User: How does this nanobody sit on its target, an ester cyclase?

Target: MRYNHANRKKKSLIRRFVQEVQNQHELQRVGEFMDTQMIDHFYDAQGMPQPNDAVEAFKKFYSGMLAAFPDLTVTIHDIITEGEKVVTYKTFHGTHQGTFKGFPPSGRKISVDVIDIFRLENGKFVEHWAVVDWMSLMQQIGAISQPEL

Starting nanobody: QVQLVESGGGLVQPGGSLRLSCAASGFTLSFYNFAWFRQAPGKEREGVSWLLSRAGLTTYVDSVKDRFTISRHNANNTVYLQMNMLKPEDTAIYYCAAFSPIDIDRSGLPAYYWGQGTQVTVSS

The predicted pose of the binder on its target:
């Protein structure tokens, strides 16, 4: 019962973040979910320095995504909890309507799988990992060739 | 159900200005984002500008940047497109569109609601 209740609360927080911030684009509300000192391994994986303020860094990143994909929308497929961590398997959907990484808008629809892992403390995200299928995204907008099978 | 009605189109000389209006009505409009699209004769409909109200973000396709401005007046639920320094290549039917994550189609994208369009003709 208590284990199940704690897991429901973690899942509820993640669902709120996805719906309110990622889908409704309420970027001013990121700080309600994310600690400003969150350690974000997303930047390390891309060879980038850790931001001084994780909340502002997320807003900047997501604003750039919205500039390229103004209708960006996230579908949650699964939420898995273990200890302090919450894992989401999601698909990002959008239409390529703005310049993305130097490539002009293609008008193509995109569907990109993402796995996010958050560690939670005191009802806030304090550590983050992500795997983003960037290769698939770049192929779908026509920026790189898809391999033939 | 969201309903959109465009107005303000017409004939204008190159270098002129027009302001398009899109009167929006429906439930929970605060959850909706807005866009202007256009369709020139013989071409596919293309995006022109987006107003992501809850993100506080506006964007433009490069060809209209610094000439067009999208805005919204919440008091009357009207979205505007101010078009300055108009060129013949801006000639098209202009459509207002609304979309929101509360209304998702089968492909995982927001369903778009469209107005019926208003003609803009730029000719000398």
């Amino acid at each position: 019962m208590r284990y199940n209740h704690a897991n429901r609360k973690k899942k509820s927080l993640i669902r709120r973040f996805v719906q309110e911030v990622q889908n409704q684009h309420e970027l001013q509300r990121v700080g309600e979910f994310m600690d400003t000192q969150m350690i974000d391994h997303f930047y390390d994986a891309q060879g980038m320095p850790q931001p001084n303020d994780a909340v502002e860094a997320f807003k900047k990143f997501y604003s750039g995504m919205l500039a390229a994909f103004p209708d960006l929308t996230v579908t949650i497929h699964d939420i898995i909890t273990e200890g302090e961590k919450v894992v989401t398997y999601k698909t990002f959907h959008g239409t390529h309507q703005g310049t993305f990484k130097g490539f002009p808008p293609s008008g193509r629809k995109i569907s990109v799988d993402v796995i996010d892992i958050f560690r939670l403390e005191n009802g806030k995200f304090v550590e983050h990992w992500a795997v983003v299928d960037w290769m698939s995204l770049m192929q779908q907008i026509g920026a790189i060739s898809q391999p033939e099978l | 159900q969201v309903q959109l009605v465009e107005s303000g189109g017409g004939l204008v000389q190159p270098g002129g200005s027009l302001r398009l209006s899109c009167a929006a009505s429906g439930f929970t409009l605060s959850f909706y984002n807005f866009a202007w699209f256009r369709q020139a004769p013989g071409k596919e409909r293309e995006g022109v500008s987006w107003l992501l109200s809850r993100a506080g973000l506006t964007t433009y396709v490069d060809s209209v940047k610094d000439r067009f401005t999208i805005s919204r007046h919440n008091a009357n639920n009207t979205v505007y497109l101010q078009m300055n320094m108009l060129k013949p290549e801006d000639t098209a039917i202009y459509y207002c569109a609304a979309f929101s994550p509360i209304d998702i189609d089968r492909s995982g994208l927001p369903a778009y609601y469209w107005g019926q369009g208003t003609q803009v003709t730029v000719s000398s």

Advisor: It uses CDR2 and CDR3. With each chain numbered sequentially, CDR2's Trp50, Leu52, Leu57 and Thr59 cover a hydrophobic patch formed by target Leu66, Ala67 and Pro70, while its Arg54 pairs with target Glu26. CDR3 stretches from target Asn23 and Gln24 to His93, and gathers its own Phe99, Pro110 and Tyr112 around target Asp71. All structures and binding outcomes here are computed, not measured.

User: What does L52Y do in CDR2?

Advisor: It brings a large predicted loss. Leu52 rests against target Leu66 and Pro70, whereas the tyrosine variant has no reliable modelled placement. The ring may be too bulky for this patch.

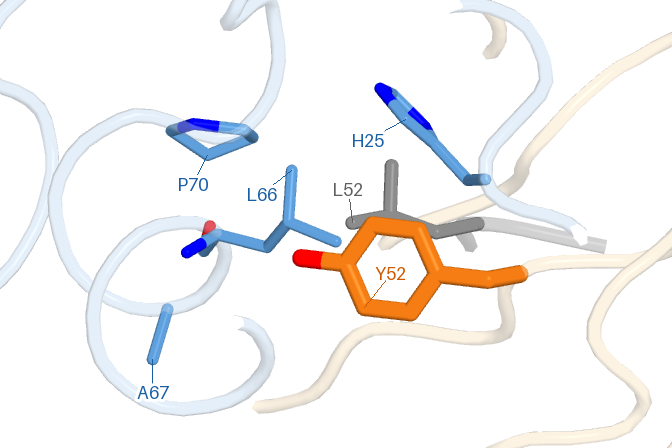
L52Y near target Leu66 and Pro70, with the old side chain gray, the new one orange and target residues blue. Only one of the repeated predictions is pictured each time, with dashes for its possible hydrogen bonds; the text goes by what most predictions agree on, which may be fewer bonds.

User: What about Y112R in CDR3?

Advisor: This substitution is predicted to be strongly deleterious. Tyr112 lies against target Asp71 and hydrogen bonds to it. Arginine could in principle pair with that acid, but the complex becomes uncertain, suggesting that opposite charge cannot replace the ring and hydroxyl.

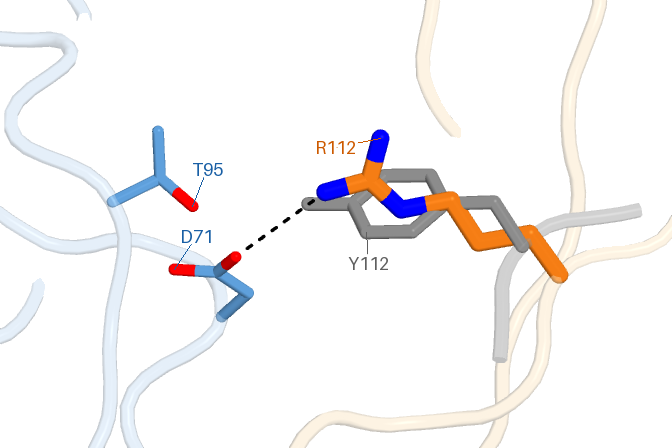
Y112R beside target Asp71 and Thr95.

User: And P101N, in the same loop?

Advisor: It is predicted to be beneficial, and it enters the parent sequence. Pro101 simply leans on target Asn23 and Gln24. Asn101 hydrogen bonds to target His25 and the backbones of Asn23 and Leu72, and also touches Thr73. Elsewhere, binder Arg54 gains a hydrogen bond to target Gln24, as does the binder's Gly108 backbone to target Thr73. The amide probably satisfies polar groups that proline cannot.

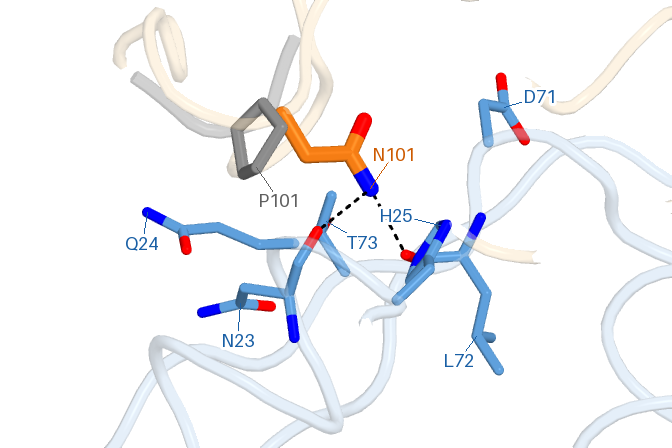
P101N among target Asn23, His25, Leu72 and Thr73.

User: How does N33P in CDR1 fare?

Advisor: It is computed to be highly unfavorable. Asn33 only grazes target His25, yet with proline no dependable binding arrangement emerges. So faint a contact does not explain the result; proline may distort the nanobody's own backbone.

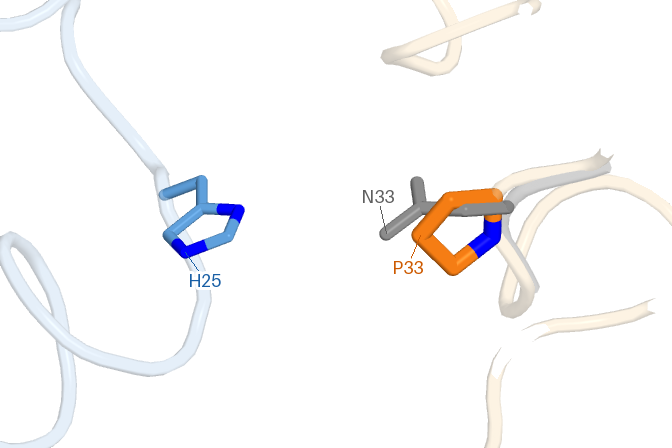
N33P laid onto the earlier design's pose, near target His25.

User: What happens when R54K and T58I come together in CDR2?

Advisor: The step yields a predicted gain, and both are carried forward. Lys54 keeps arginine's hydrogen bond to target Gln24 and salt bridge with Glu26. Binder position 58 makes no lasting target contact as threonine or isoleucine. The contacts leave the gain unexplained, and neither substitution can be credited alone.

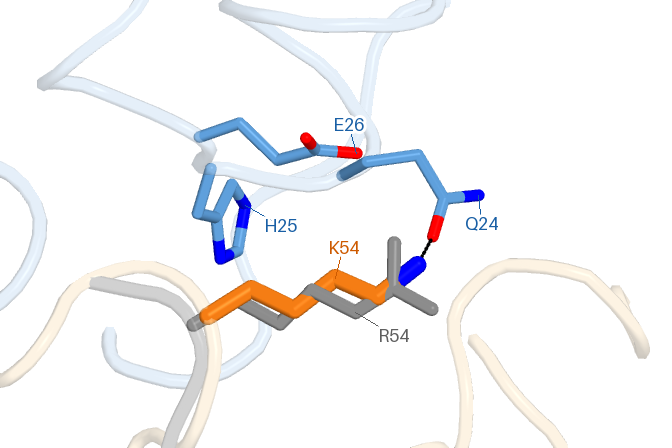
R54K beside target Gln24, His25 and Glu26.

User: How about A55L in CDR2 with I102H in CDR3?

Advisor: Together they are predicted to be deleterious. His102 hydrogen bonds to target Gln24, which isoleucine only brushes. Leu55 touches target His25 and Leu27 but gives up alanine's backbone-to-backbone hydrogen bond with His25, and binder Asp62 loses its bond to target Thr99. The larger leucine may push CDR2 out of position, though the substitutions are not separated.

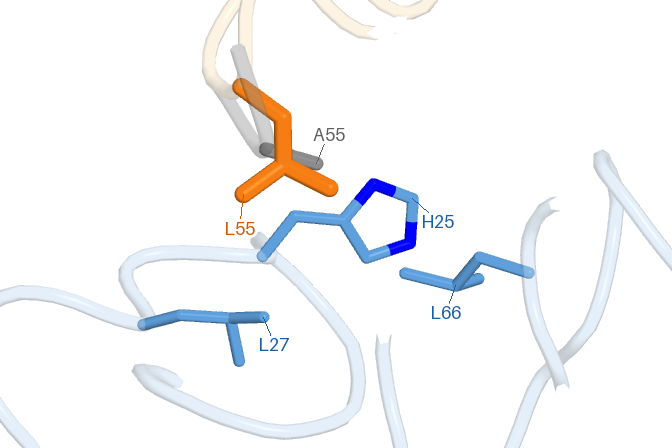
A55L near target His25, Leu27 and Leu66.

User: What comes of S100N with I102N in CDR3?

Advisor: This pair is computed to be favorable and joins the parent sequence. Asn102 replaces isoleucine's glancing contact with a hydrogen bond to target Gln24. Asn100 just reaches the same glutamine, whereas Ser100 has no consistent partner. Amides plausibly suit this polar edge, but His102 also bonds there in a losing variant, so that bond is no guarantee of a gain.

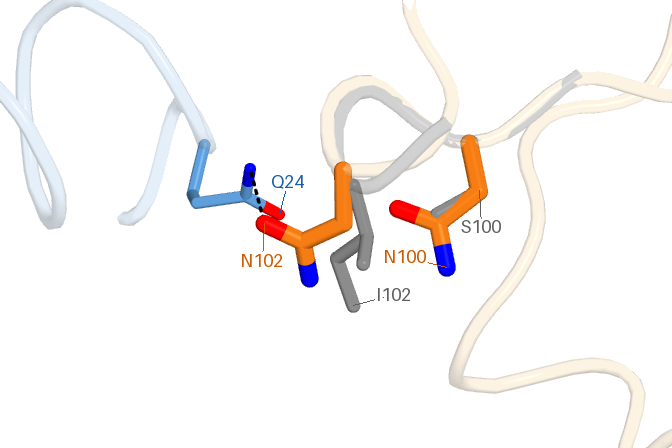
I102N and S100N beside target Gln24.

User: And F99Y with S107D, also in CDR3?

Advisor: The result is a large predicted loss. In the parent sequence, Phe99 sits against target Asp71 and the Ser107 backbone hydrogen bonds to target His93. The variant cannot be placed with confidence, so this step does not reveal which substitution is responsible.

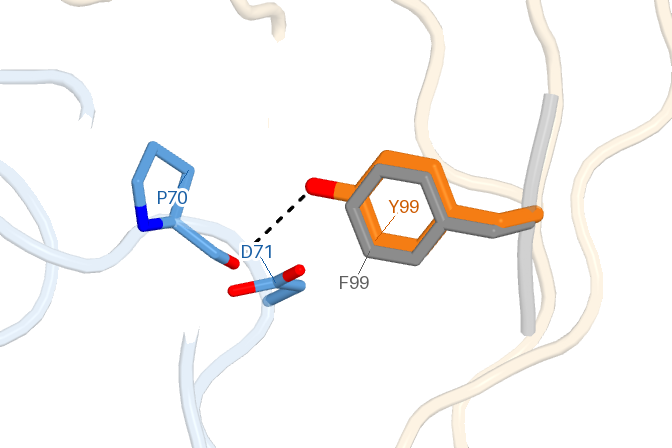
F99Y near target Pro70 and Asp71.

User: What does Y112K do?

Advisor: Lysine is predicted to be severely damaging. Tyrosine's close, hydrogen-bonded fit with target Asp71 gives way to an uncertain complex, as with arginine. A flexible, positive side chain seems a poor replacement for this ring.

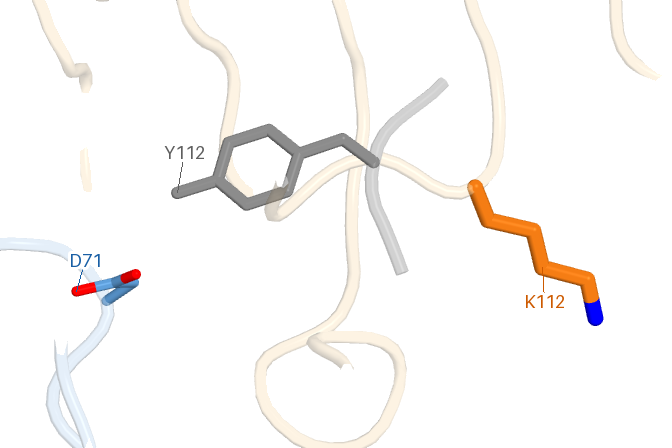
Y112K beside target Asp71.

User: Back in CDR2, what about K54S?

Advisor: It is computed to be unfavorable. In the current parent sequence, Lys54 hydrogen bonds to target Gln24 and lies along Gln24 and Glu26. Serine bonds to that glutamine's backbone and touches target His25, but no longer reaches Glu26. Length and positive charge, shared by lysine and arginine, probably help beside this acid.

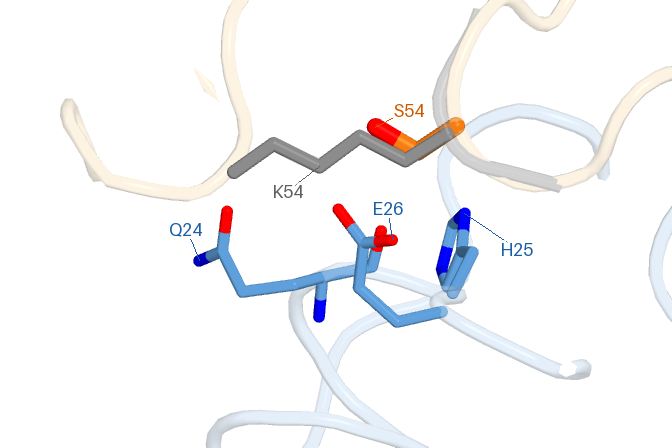
K54S near target Gln24, His25 and Glu26.

User: How does F99Y fare when paired with I104L in CDR3?

Advisor: The combination is predicted to be neutral, so the parent sequence stays. Tyr99 retains the contact with target Asp71 and adds a hydrogen bond to the Pro70 backbone, while Leu104 meets target Thr73 as isoleucine does. Since tyrosine is accommodated here, S107D becomes the likelier cause of the earlier pair's loss.

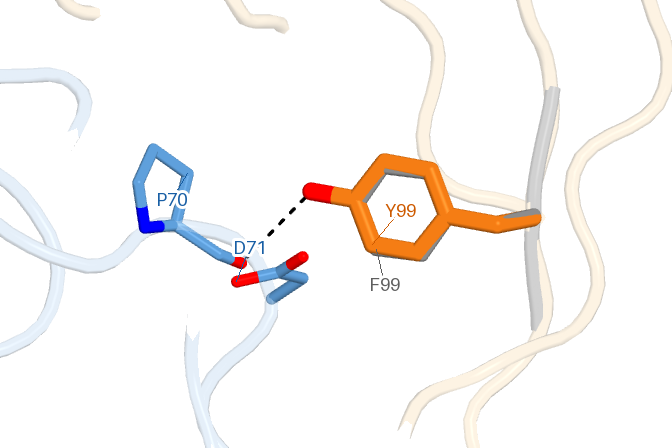
F99Y beside target Pro70 and Asp71.

User: And I104L alone?

Advisor: It is predicted to be tolerated, without a gain, and is not kept. Ile104 rests on target Thr73, while leucine only skims it, so close packing here appears dispensable. The comparison also suggests that binder Tyr99's extra hydrogen bond adds little.

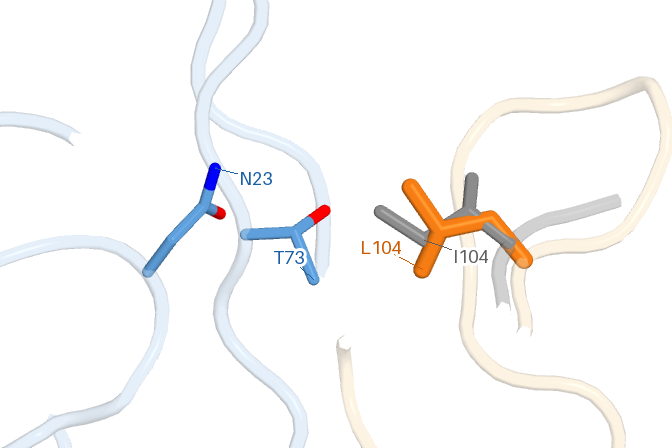
I104L near target Asn23 and Thr73.

User: What if S107D is combined with Y112K?

Advisor: That is computed to be strongly unfavorable. Asp107 forms a salt bridge with target Lys109, and Lys112 with target Asp71. However, the backbone bond to target His93 and the tyrosine's packing disappear, and binder Asn101, Ile104 and Gly108 lose contacts with target Thr73. The new charge pairs seem to come at the expense of CDR3's overall fit. Y112K is already damaging alone, so aspartate's share is unclear.

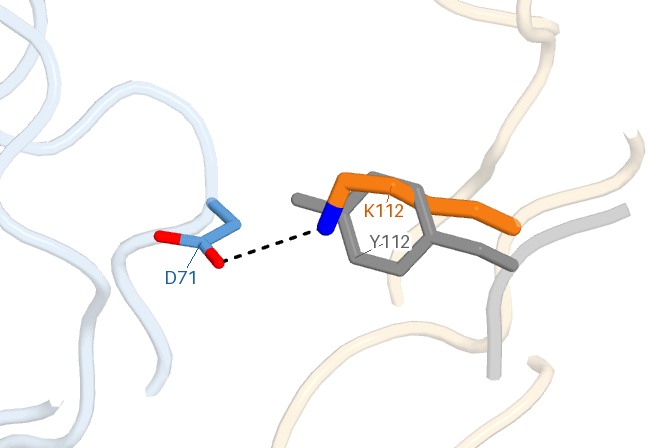
Y112K with target Asp71.

User: What does L52F do in CDR2?

Advisor: A large predicted loss follows. Leu52 now contacts only target Pro70; phenylalanine reaches Leu66 too, and binder Ala55 gains contact with target His25 and Leu27. These added contacts do not explain the loss. With tyrosine also faring badly, an aromatic ring probably has an unsuitable shape for this site.

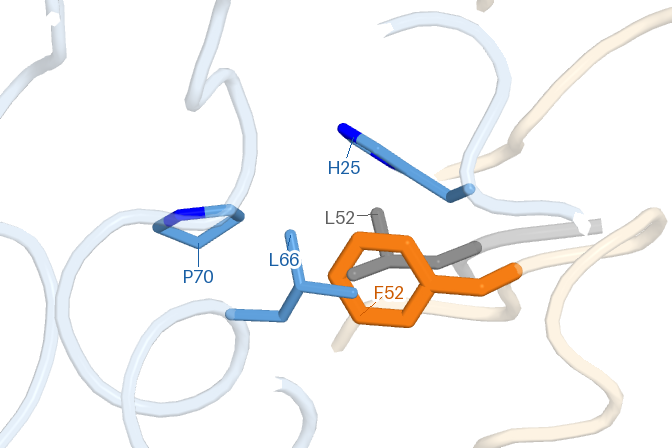
L52F among target His25, Leu66 and Pro70.

User: And A111K in CDR3?

Advisor: It is predicted to be neutral and is not carried forward. Neither alanine nor lysine holds a contact with the target, which probably explains why the added size and charge matter little.

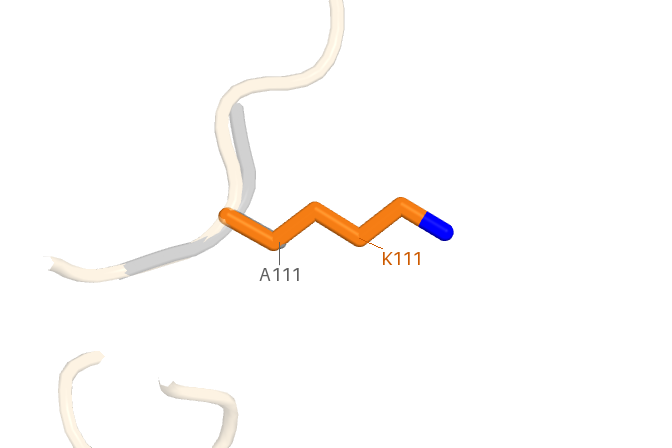
A111K, with no target residue close enough to be drawn.

User: Which design is best overall?

Advisor: The one carrying R54K, T58I, S100N, P101N and I102N, which shows a large predicted gain over the start and has a confidently modelled interface.

Its sequence: QVQLVESGGGLVQPGGSLRLSCAASGFTLSFYNFAWFRQAPGKEREGVSWLLSKAGLITYVDSVKDRFTISRHNANNTVYLQMNMLKPEDTAIYYCAAFNNNDIDRSGLPAYYWGQGTQVTVSS

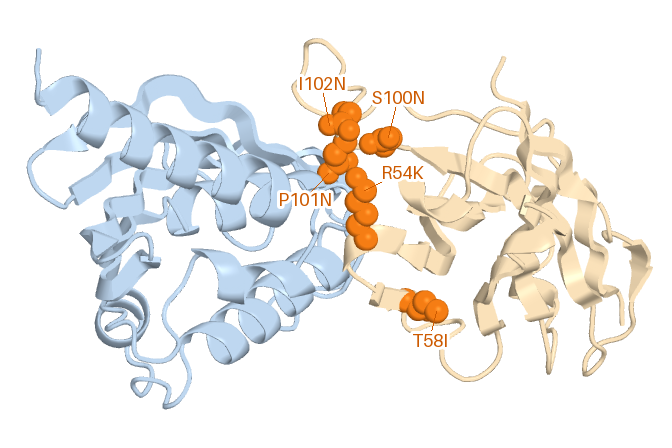
The whole final complex, with the target pale blue, the binder pale orange and side chains that differ from the start as orange spheres.

User: So what does this target want from a binder?

Advisor: The predictions favor hydrogen-bonding side chains facing target Asn23, Gln24 and His25. Binder Asn101 has the clearest support, while Asn100 and Asn102 are supported only as a pair. Nearby in CDR2, they favor a long, basic residue at 54 and probably a small one at 55 that preserves the backbone bond.

Over the target's hydrophobic patch, they favor leucine at binder position 52, flanked by the unvaried Trp50, Leu57 and Thr59. Target Asp71 is best served by binder Tyr112, with phenylalanine or tyrosine at 99. Keeping binder Ser107 appears prudent, as does preserving CDR3's contacts with target Thr73 and His93, while binder positions 104 and 111 allow some latitude.

The predictions argue against aromatic rings at binder position 52, serine at 54, proline at 33, basic residues at 112 and probably aspartate at 107, even where a replacement offers extra packing or a new salt bridge.